# Shaping a minibinder against a DUF306 domain-containing protein

A phenylalanine in a loop is the landmark of this site on the target, a DUF306 domain-containing protein from the Bacteroidota/Chlorobiota group. Facing it is a helical minibinder of 64 residues.

Target: MSSEAMVPDASLGETYWKLVELNGKPLKQLPFRQQEAHMILKKADGRVQGSGGCNRFFGRYETRPGNRIHFSGLGSTMMACPGLAEESAFFKVLETADTYTIRGESLQLHKARMAALAKFEAVYLK

Starting binder: SKKKLIRYFKKLFRVYKTGEFEKALEEFKKEYGLSDEDIEEVRQWVKYLKEKGSESDIDRYFNR

In silico complex, binder last:
């Protein structure tokens, strides 16, 4: 028996958050994409880092009571690659989001009362 | 495999804007079961490499 209801909520910070859905659409698994789109929120310094699938990116995040989150100062490397449009959409979601929800190993980012802008799954690497 | 993908992309790069490009693109599409939307991403990257990059960027992308 296995379900999210039986798994403790992952920590927002220090978790490898793999992007699995963006603007209501699952990310495509295409053979020519070589990097996972993901983010990690560092507790020690309030920095976020990851990959948009094509470029590594970095920036800052802060949280406030009520599951509020704000990303700022986002920058990235500038390589063009297959899937750049999807990467750009991911970065735009980060700039837009104002709240988050964690249930088990799932993270969602939201803006106001809208449906989730992005969905992530926690990945625990050895 | 990465080597197979590299060969397909290098062929596309080499035949870009020749009469062989669309045939090569269709072969790639069929080999990997890609949709029309997926293949457009491939076309745009090859176009970018031809205009602003080089063939060696293909190796760099797949081997990083």
């Amino acid at each position: 028996m296995s379900s999210e209801a039986m798994v403790p909520d992952a920590s927002l910070g220090e978790t490898y958050w793999k992007l699995v859905e963006l603007n209501g659409k699952p990310l495509k698994q295409l053979p020519f994409r070589q990097q996972e789109a993901h983010m990690i929120l560092k507790k020690a310094d309030g920095r976020v880092q990851g990959s948009g699938g094509c470029n590594r990116f970095f920036g800052r995040y802060e949280t406030r009571p009520g599951n509020r989150i704000h990303f700022s100062g986002l920058g990235s490397t500038m390589m063009a690659c297959p899937g750049l449009a999807e990467e750009s959409a991911f970065f735009k979601v980060l700039e837009t989001a104002d709240t988050y929800t964690i249930r088990g190993e799932s993270l969602q980012l939201h803006k106001a009362r809208m449906a989730a802008l992005a969905k992530f799954e926690a990945v625990y690497l050895k | 495999s990465k080597k197979k993908l590299i060969r397909y992309f290098k062929k596309l790069f080499r035949v870009y804007k020749t009469g062989e490009f669309e045939k090569a693109l269709e072969e790639f599409k069929k080999e990997y079961g890609l949709s029309d939307e997926d293949i457009e991403e491939v076309r745009q990257w090859v176009k970018y490499l031809k205009e602003k990059g080089s063939e060696s960027d293909i190796d760099r992308y797949f081997n990083r």

That phenylalanine, target F32, is surrounded by binder L5, F9, L34, V42 and F62, while binder W45, Y48 and Y61 meet the target loop at A80, C81 and P82. Each trial mutates the template, meaning the best binder so far. All structures, and all verdicts on whether binding rises, falls or holds, are computed rather than measured.

## Trial 1: K2->M and F9->P

Q: Were the binder to carry K2->M and F9->P, how would it fare relative to the template?

A: Likely far worse. In helix 1 of the template, K2 grazes target Q34 and F9 rests on target F32. The variant cannot be placed reliably. Proline removes the aromatic ring and may distort the helix, making it the likelier cause.

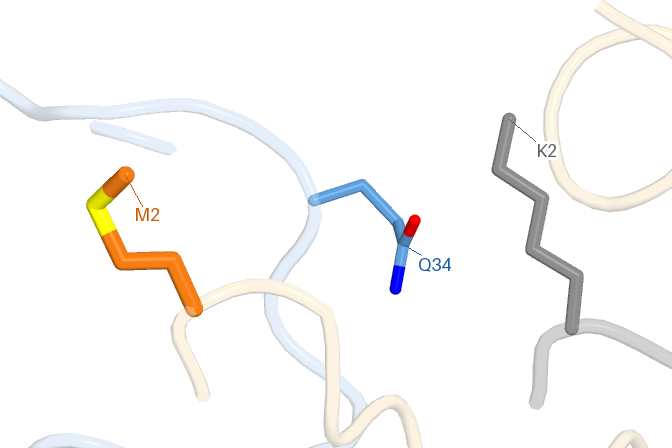
K2->M near target Q34, overlaid on the template's pose, with the old side chain gray, the new one orange and the target's residues blue. These views use one predicted model apiece and draw its polar contacts as dashes; the text counts only contacts that most of the models share.

## Trial 2: F9->Y and F62->W

Q: What are F9->Y and F62->W likely to do to binding?

A: Likely diminish it greatly. Both original rings touch target F32, and F62, in helix 4, also meets target Q34. The replacements are aromatic too, yet no dependable pose emerges, so there may be little room for an added hydroxyl or a larger ring.

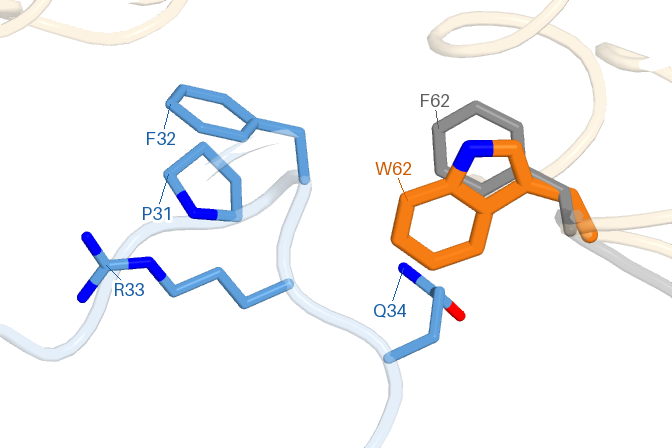
F62->W overlaid on the template's pose, beside target P31, F32, R33 and Q34.

## Trial 3: L5->M and V42->Q

Q: Is the variant with L5->M and V42->Q a stronger or weaker binder than the template?

A: Weaker, by prediction. L5 in helix 1 and V42 in helix 3 both lie against target F32. The new contacts are uncertain, but a polar glutamine plausibly suits that ring less than a compact, nonpolar valine does.

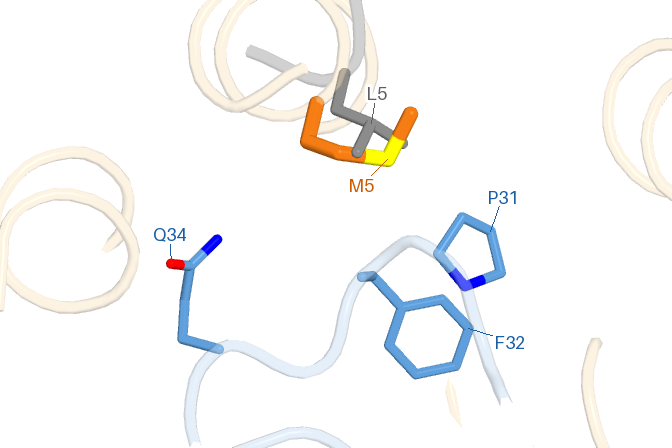
L5->M with target P31, F32 and Q34.

## Trial 4: L5->F and Y48->E

Q: Is the combination of L5->F and Y48->E affinity-enhancing, affinity-reducing or neutral?

A: Affinity-reducing, as modelled. In the template, L5 touches target F32, and Y48 in helix 3 covers target A80. The variant's position is unresolved. Phenylalanine may crowd its neighbours, or charged glutamate may be a poor cover for alanine's methyl group.

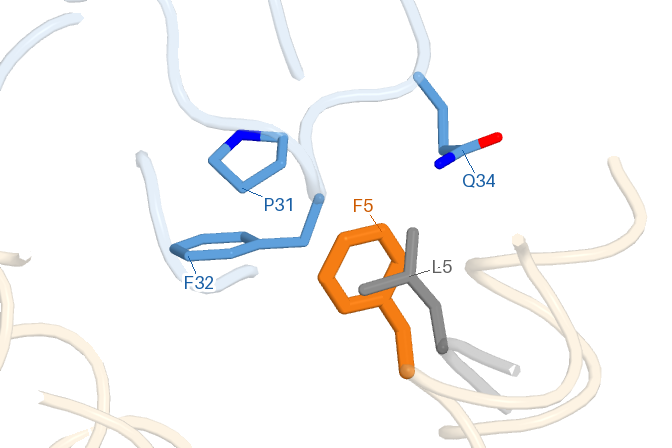
L5->F with target P31, F32 and Q34.

## Trial 5: E41->M and R60->K

Q: True or false: E41->M with R60->K would boost affinity for the target.

A: True, predicted affinity goes up. E41 in helix 3 forms a salt bridge with target R33 and a hydrogen bond to the backbone of target G83. Methionine trades these for nonpolar contact with target L30, F32 and P82. Exposed polar bonds compete with water, so covering this greasy patch may be worth more. Position 60 in helix 4 makes no steady contact before or after, which points to M41 without isolating it. Both mutations enter the template.

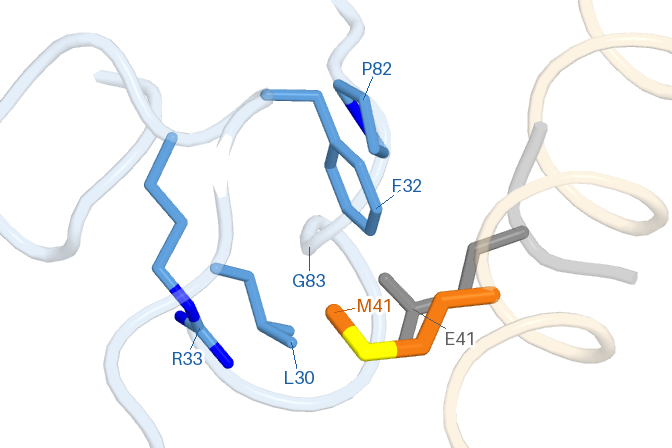
E41->M among target L30, F32, R33, P82 and G83.

## Trial 6: Y61->L and F62->D

Q: Do Y61->L and F62->D leave binding better or worse than the template's?

A: Far worse, by prediction. Y61 in helix 4 hydrogen-bonds to the backbone of target F32 and Q34 and nestles against target Q34, M79, C81 and P82. The variant has no reliable pose, but leucine lacks a hydrogen-bonding side chain, and aspartate would put a charge where F62 meets target F32.

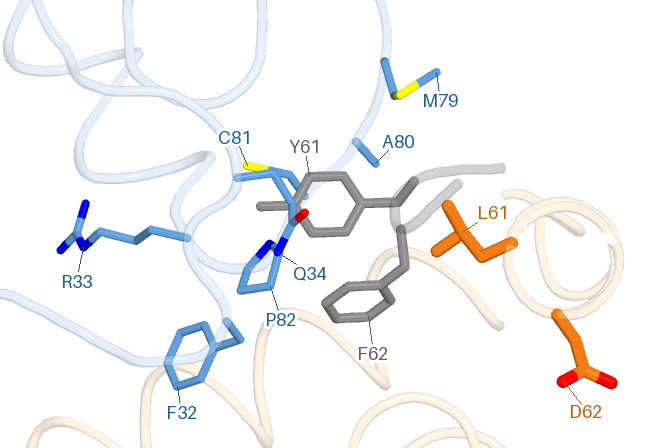
Y61->L and F62->D overlaid on the template's pose, with target F32 to Q34 and M79 to P82.

## Trial 7: W45->F and F62->L

Q: With W45->F and F62->L, how would the binder compare with the template?

A: Likely worse. In helix 3, F45 keeps tryptophan's contacts with target A80, C81 and P82. L62 still reaches target Q34 but loses target F32. That loss is the likelier explanation, and a new contact between binder F9 and target P82 apparently does not offset it.

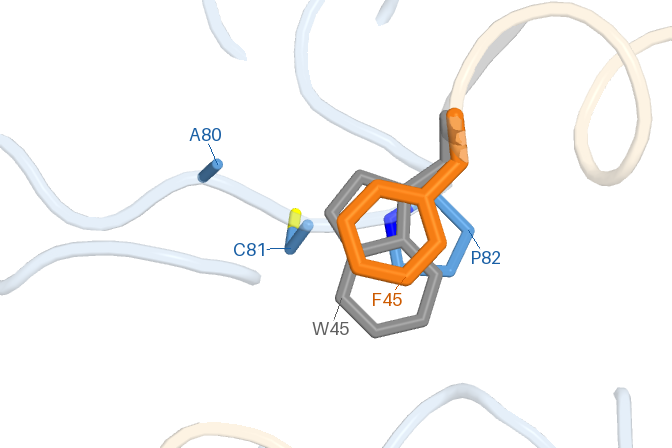
W45->F against target A80, C81 and P82.

## Trial 8: K2->E and Y61->F

Q: What effect are K2->E and Y61->F likely to have on binding?

A: Likely a large drop. Phenylalanine keeps the ring of Y61 but lacks its hydroxyl, suggesting that the hydrogen bonds to the target backbone at F32 and Q34 matter. However, the variant's placement is uncertain, and reversing the charge of K2 near target Q34 could contribute.

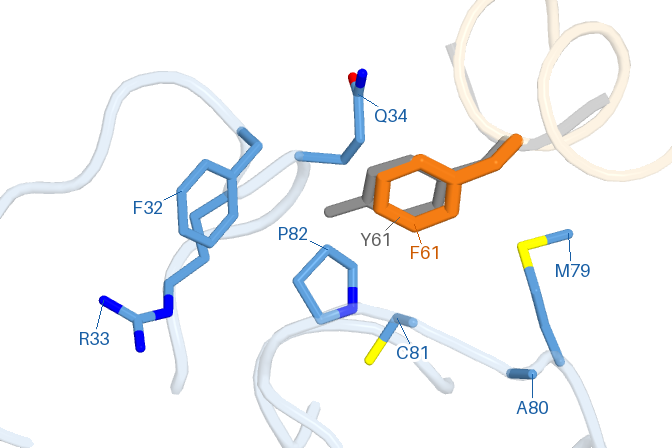
Y61->F with target F32 to Q34 and M79 to P82.

## Trial 9: S35->D and W45->Y

Q: Do S35->D and W45->Y make a stronger or weaker binder than the template?

A: Stronger, as computed. In a binder loop, the hydrogen bond from S35 to target K28 becomes a salt bridge from D35. Y45 keeps an aromatic face on target A80, C81 and P82. Elsewhere, binder F9 gains target P82 and binder Y48 gains target L84, while binder Y61 loses its bond to target F32. The charge pairing, the slimmer ring or both may help. Both mutations are carried forward.

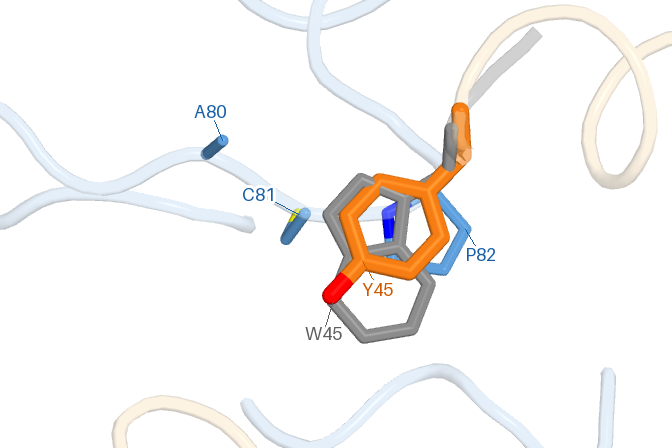
W45->Y against target A80, C81 and P82.

## Trial 10: E37->Q and Y45->A

Q: Should E37->Q with Y45->A be classed as affinity-enhancing, affinity-reducing or neutral?

A: Strongly affinity-reducing, by prediction. Helix 3 loses both the charge that pairs E37 with target K25 and the ring that covers target A80, C81 and P82. Either loss could explain why the variant settles into no clear pose.

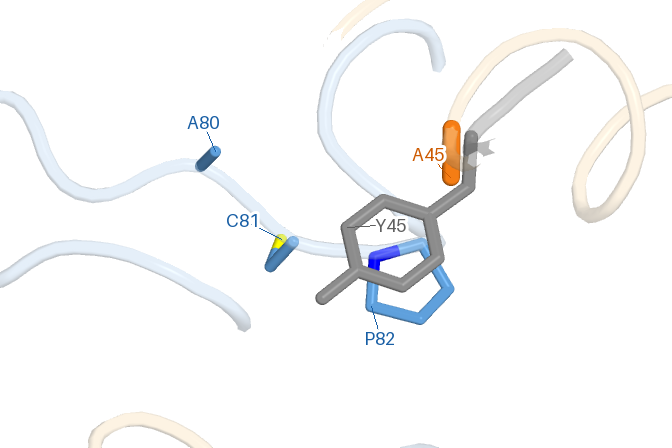
Y45->A with target A80, C81 and P82.

## Trial 11: D38->S and Y48->L

Q: True or false: D38->S with Y48->L would raise affinity.

A: True, modelled affinity rises. In helix 3, S38 stays against target L30 but gives up aspartate's salt bridge to target K28, which binder E37 now engages. L48 keeps a nonpolar contact with target A80 and lets go of target L84. Binder L5 gains target P31, and binder Y61 regains its bond to the backbone of target F32. The mutated residues' own contacts do not explain the gain, which may reflect better overall seating. This variant becomes the template.

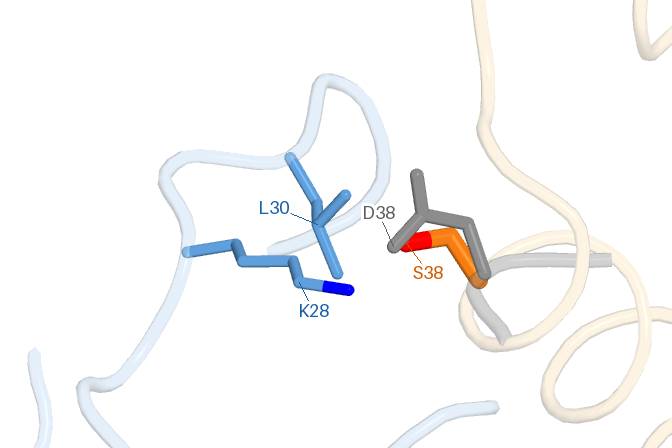
D38->S beside target K28 and L30.

## Trial 12: Y45->F and K60->I

Q: Is binding better or worse after Y45->F and K60->I?

A: Neither; predicted binding looks about equal. F45 covers target A80, C81 and P82 as tyrosine does, suggesting that this hydroxyl is dispensable. Position 60 only brushes target M79 with either side chain, and binder Y61 loses its contact with that methionine. The template keeps Y45 and K60.

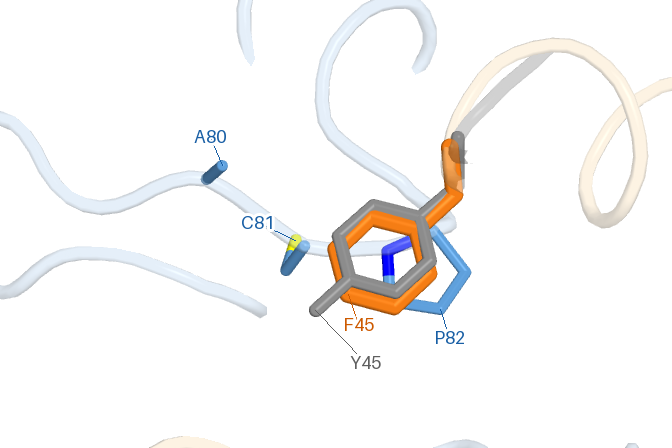
Y45->F against target A80, C81 and P82.

## Trial 13: K2->T and Y45->V

Q: Were the binder to carry K2->T and Y45->V, how would it fare?

A: Likely far worse than the template. K2 only skims target Q34, whereas Y45 spans target A80 to P82. The new contacts cannot be assigned, but valine is short and favors helices poorly, so nonpolar character alone is probably not enough at position 45.

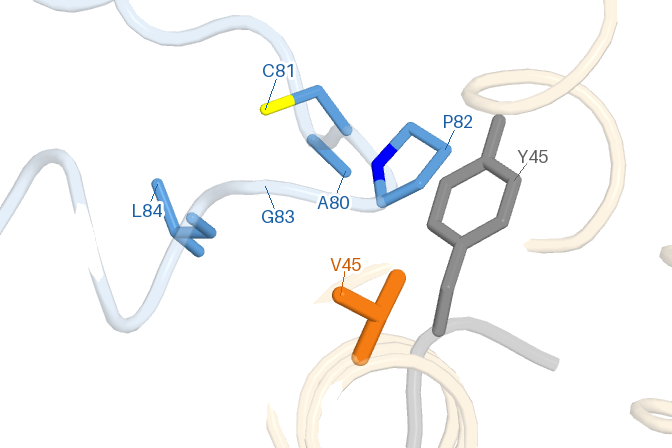
Y45->V with target A80 to L84.

## Trial 14: Y61->K and F62->R

Q: What are Y61->K and F62->R likely to do to binding?

A: Likely diminish it sharply. The rings that meet target F32, Q34 and the stretch around C81 give way to flexible, positive chains, and no trustworthy pose results. Lost aromatic contact and the cost of burying charge are both plausible causes.

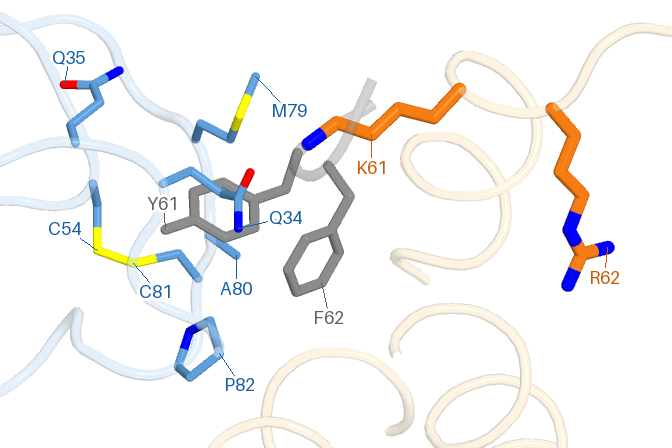
Y61->K and F62->R overlaid on the template's pose, with target Q34, Q35, C54 and M79 to P82.

## Trial 15: F9->L and Y61->L

Q: Is the variant with F9->L and Y61->L a stronger or weaker binder than the template?

A: Much weaker, as modelled. L9 loses the hold that F9 has on target F32 and P82. L61 still touches target Q34, M79, C81 and P82, but the backbone hydrogen bonds vanish. Binder L5 also loses target P31. Leucine seems to lack the reach needed at position 9, the hydroxyl needed at 61, or both.

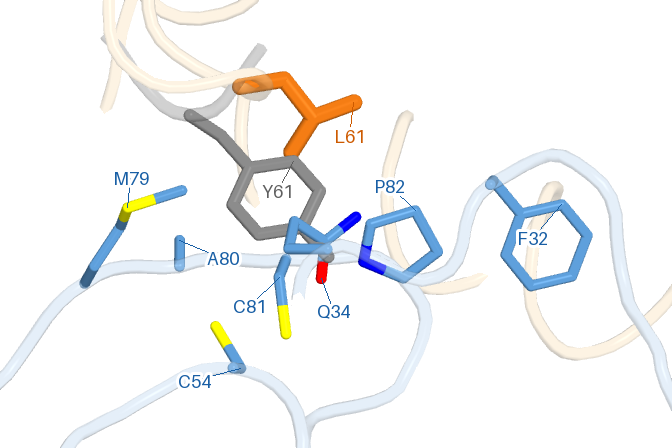
Y61->L among target F32, Q34, C54 and M79 to P82.

## Trial 16: F9->S and L34->Y

Q: Is F9->S with L34->Y affinity-enhancing, affinity-reducing or neutral?

A: It is expected to be strongly affinity-reducing. Binder F9 lies against target F32 and P82, and binder L34, in a loop, touches target P31. The variant's pose is uncertain. Small, polar serine probably leaves a gap, and tyrosine may be too bulky beside the proline.

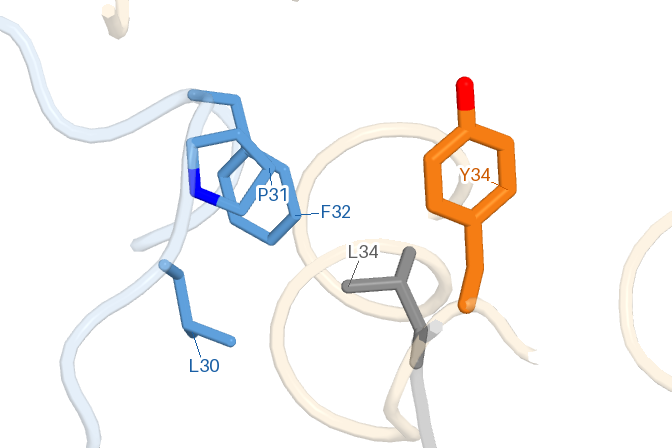
L34->Y overlaid on the template's pose, with target L30, P31 and F32.

## The resulting design

The best design comes from trial 11 and is predicted to bind far better than the start. It carries S35->D, D38->S, E41->M, W45->Y, Y48->L and R60->K.

Final binder: SKKKLIRYFKKLFRVYKTGEFEKALEEFKKEYGLDDESIEMVRQYVKLLKEKGSESDIDKYFNR

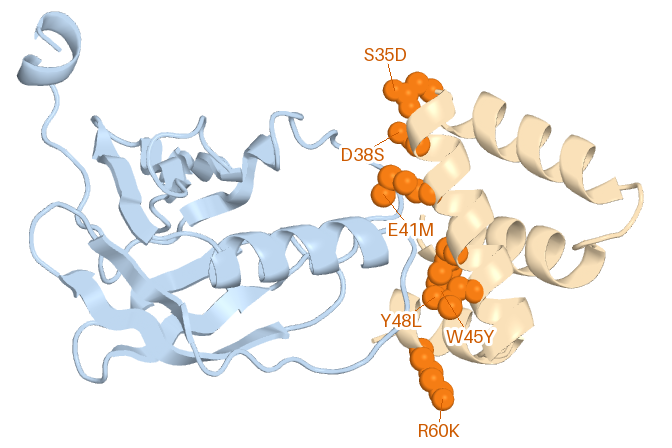
The whole final complex, with the target pale blue, the binder pale orange and the side chains that differ from the start as orange spheres.

## What this target wants

The predictions favor a nonpolar surround for target F32: phenylalanines at binder positions 9 and 62, valine at 42, and a methionine at 41 that also reaches target L30 and P82. Against target A80 to P82, they favor an aromatic ring at binder position 45, with tyrosine and phenylalanine about level. At binder position 61 they favor tyrosine, whose ring can lie against the target while its hydroxyl bonds to the backbone.

At the rim, the favored design sets acidic D35 and E37 by target K28, with E37 also reaching target K25. Its L5, Y32 and L34 cover target P31, and its L48 covers target A80.

The predictions argue against replacing binder F9, Y61 or F62, even with similar residues, against shrinking position 45 to alanine or valine, and against polar or charged side chains on the ring of target F32. Because every trial pairs mutations, each single-position preference remains an inference.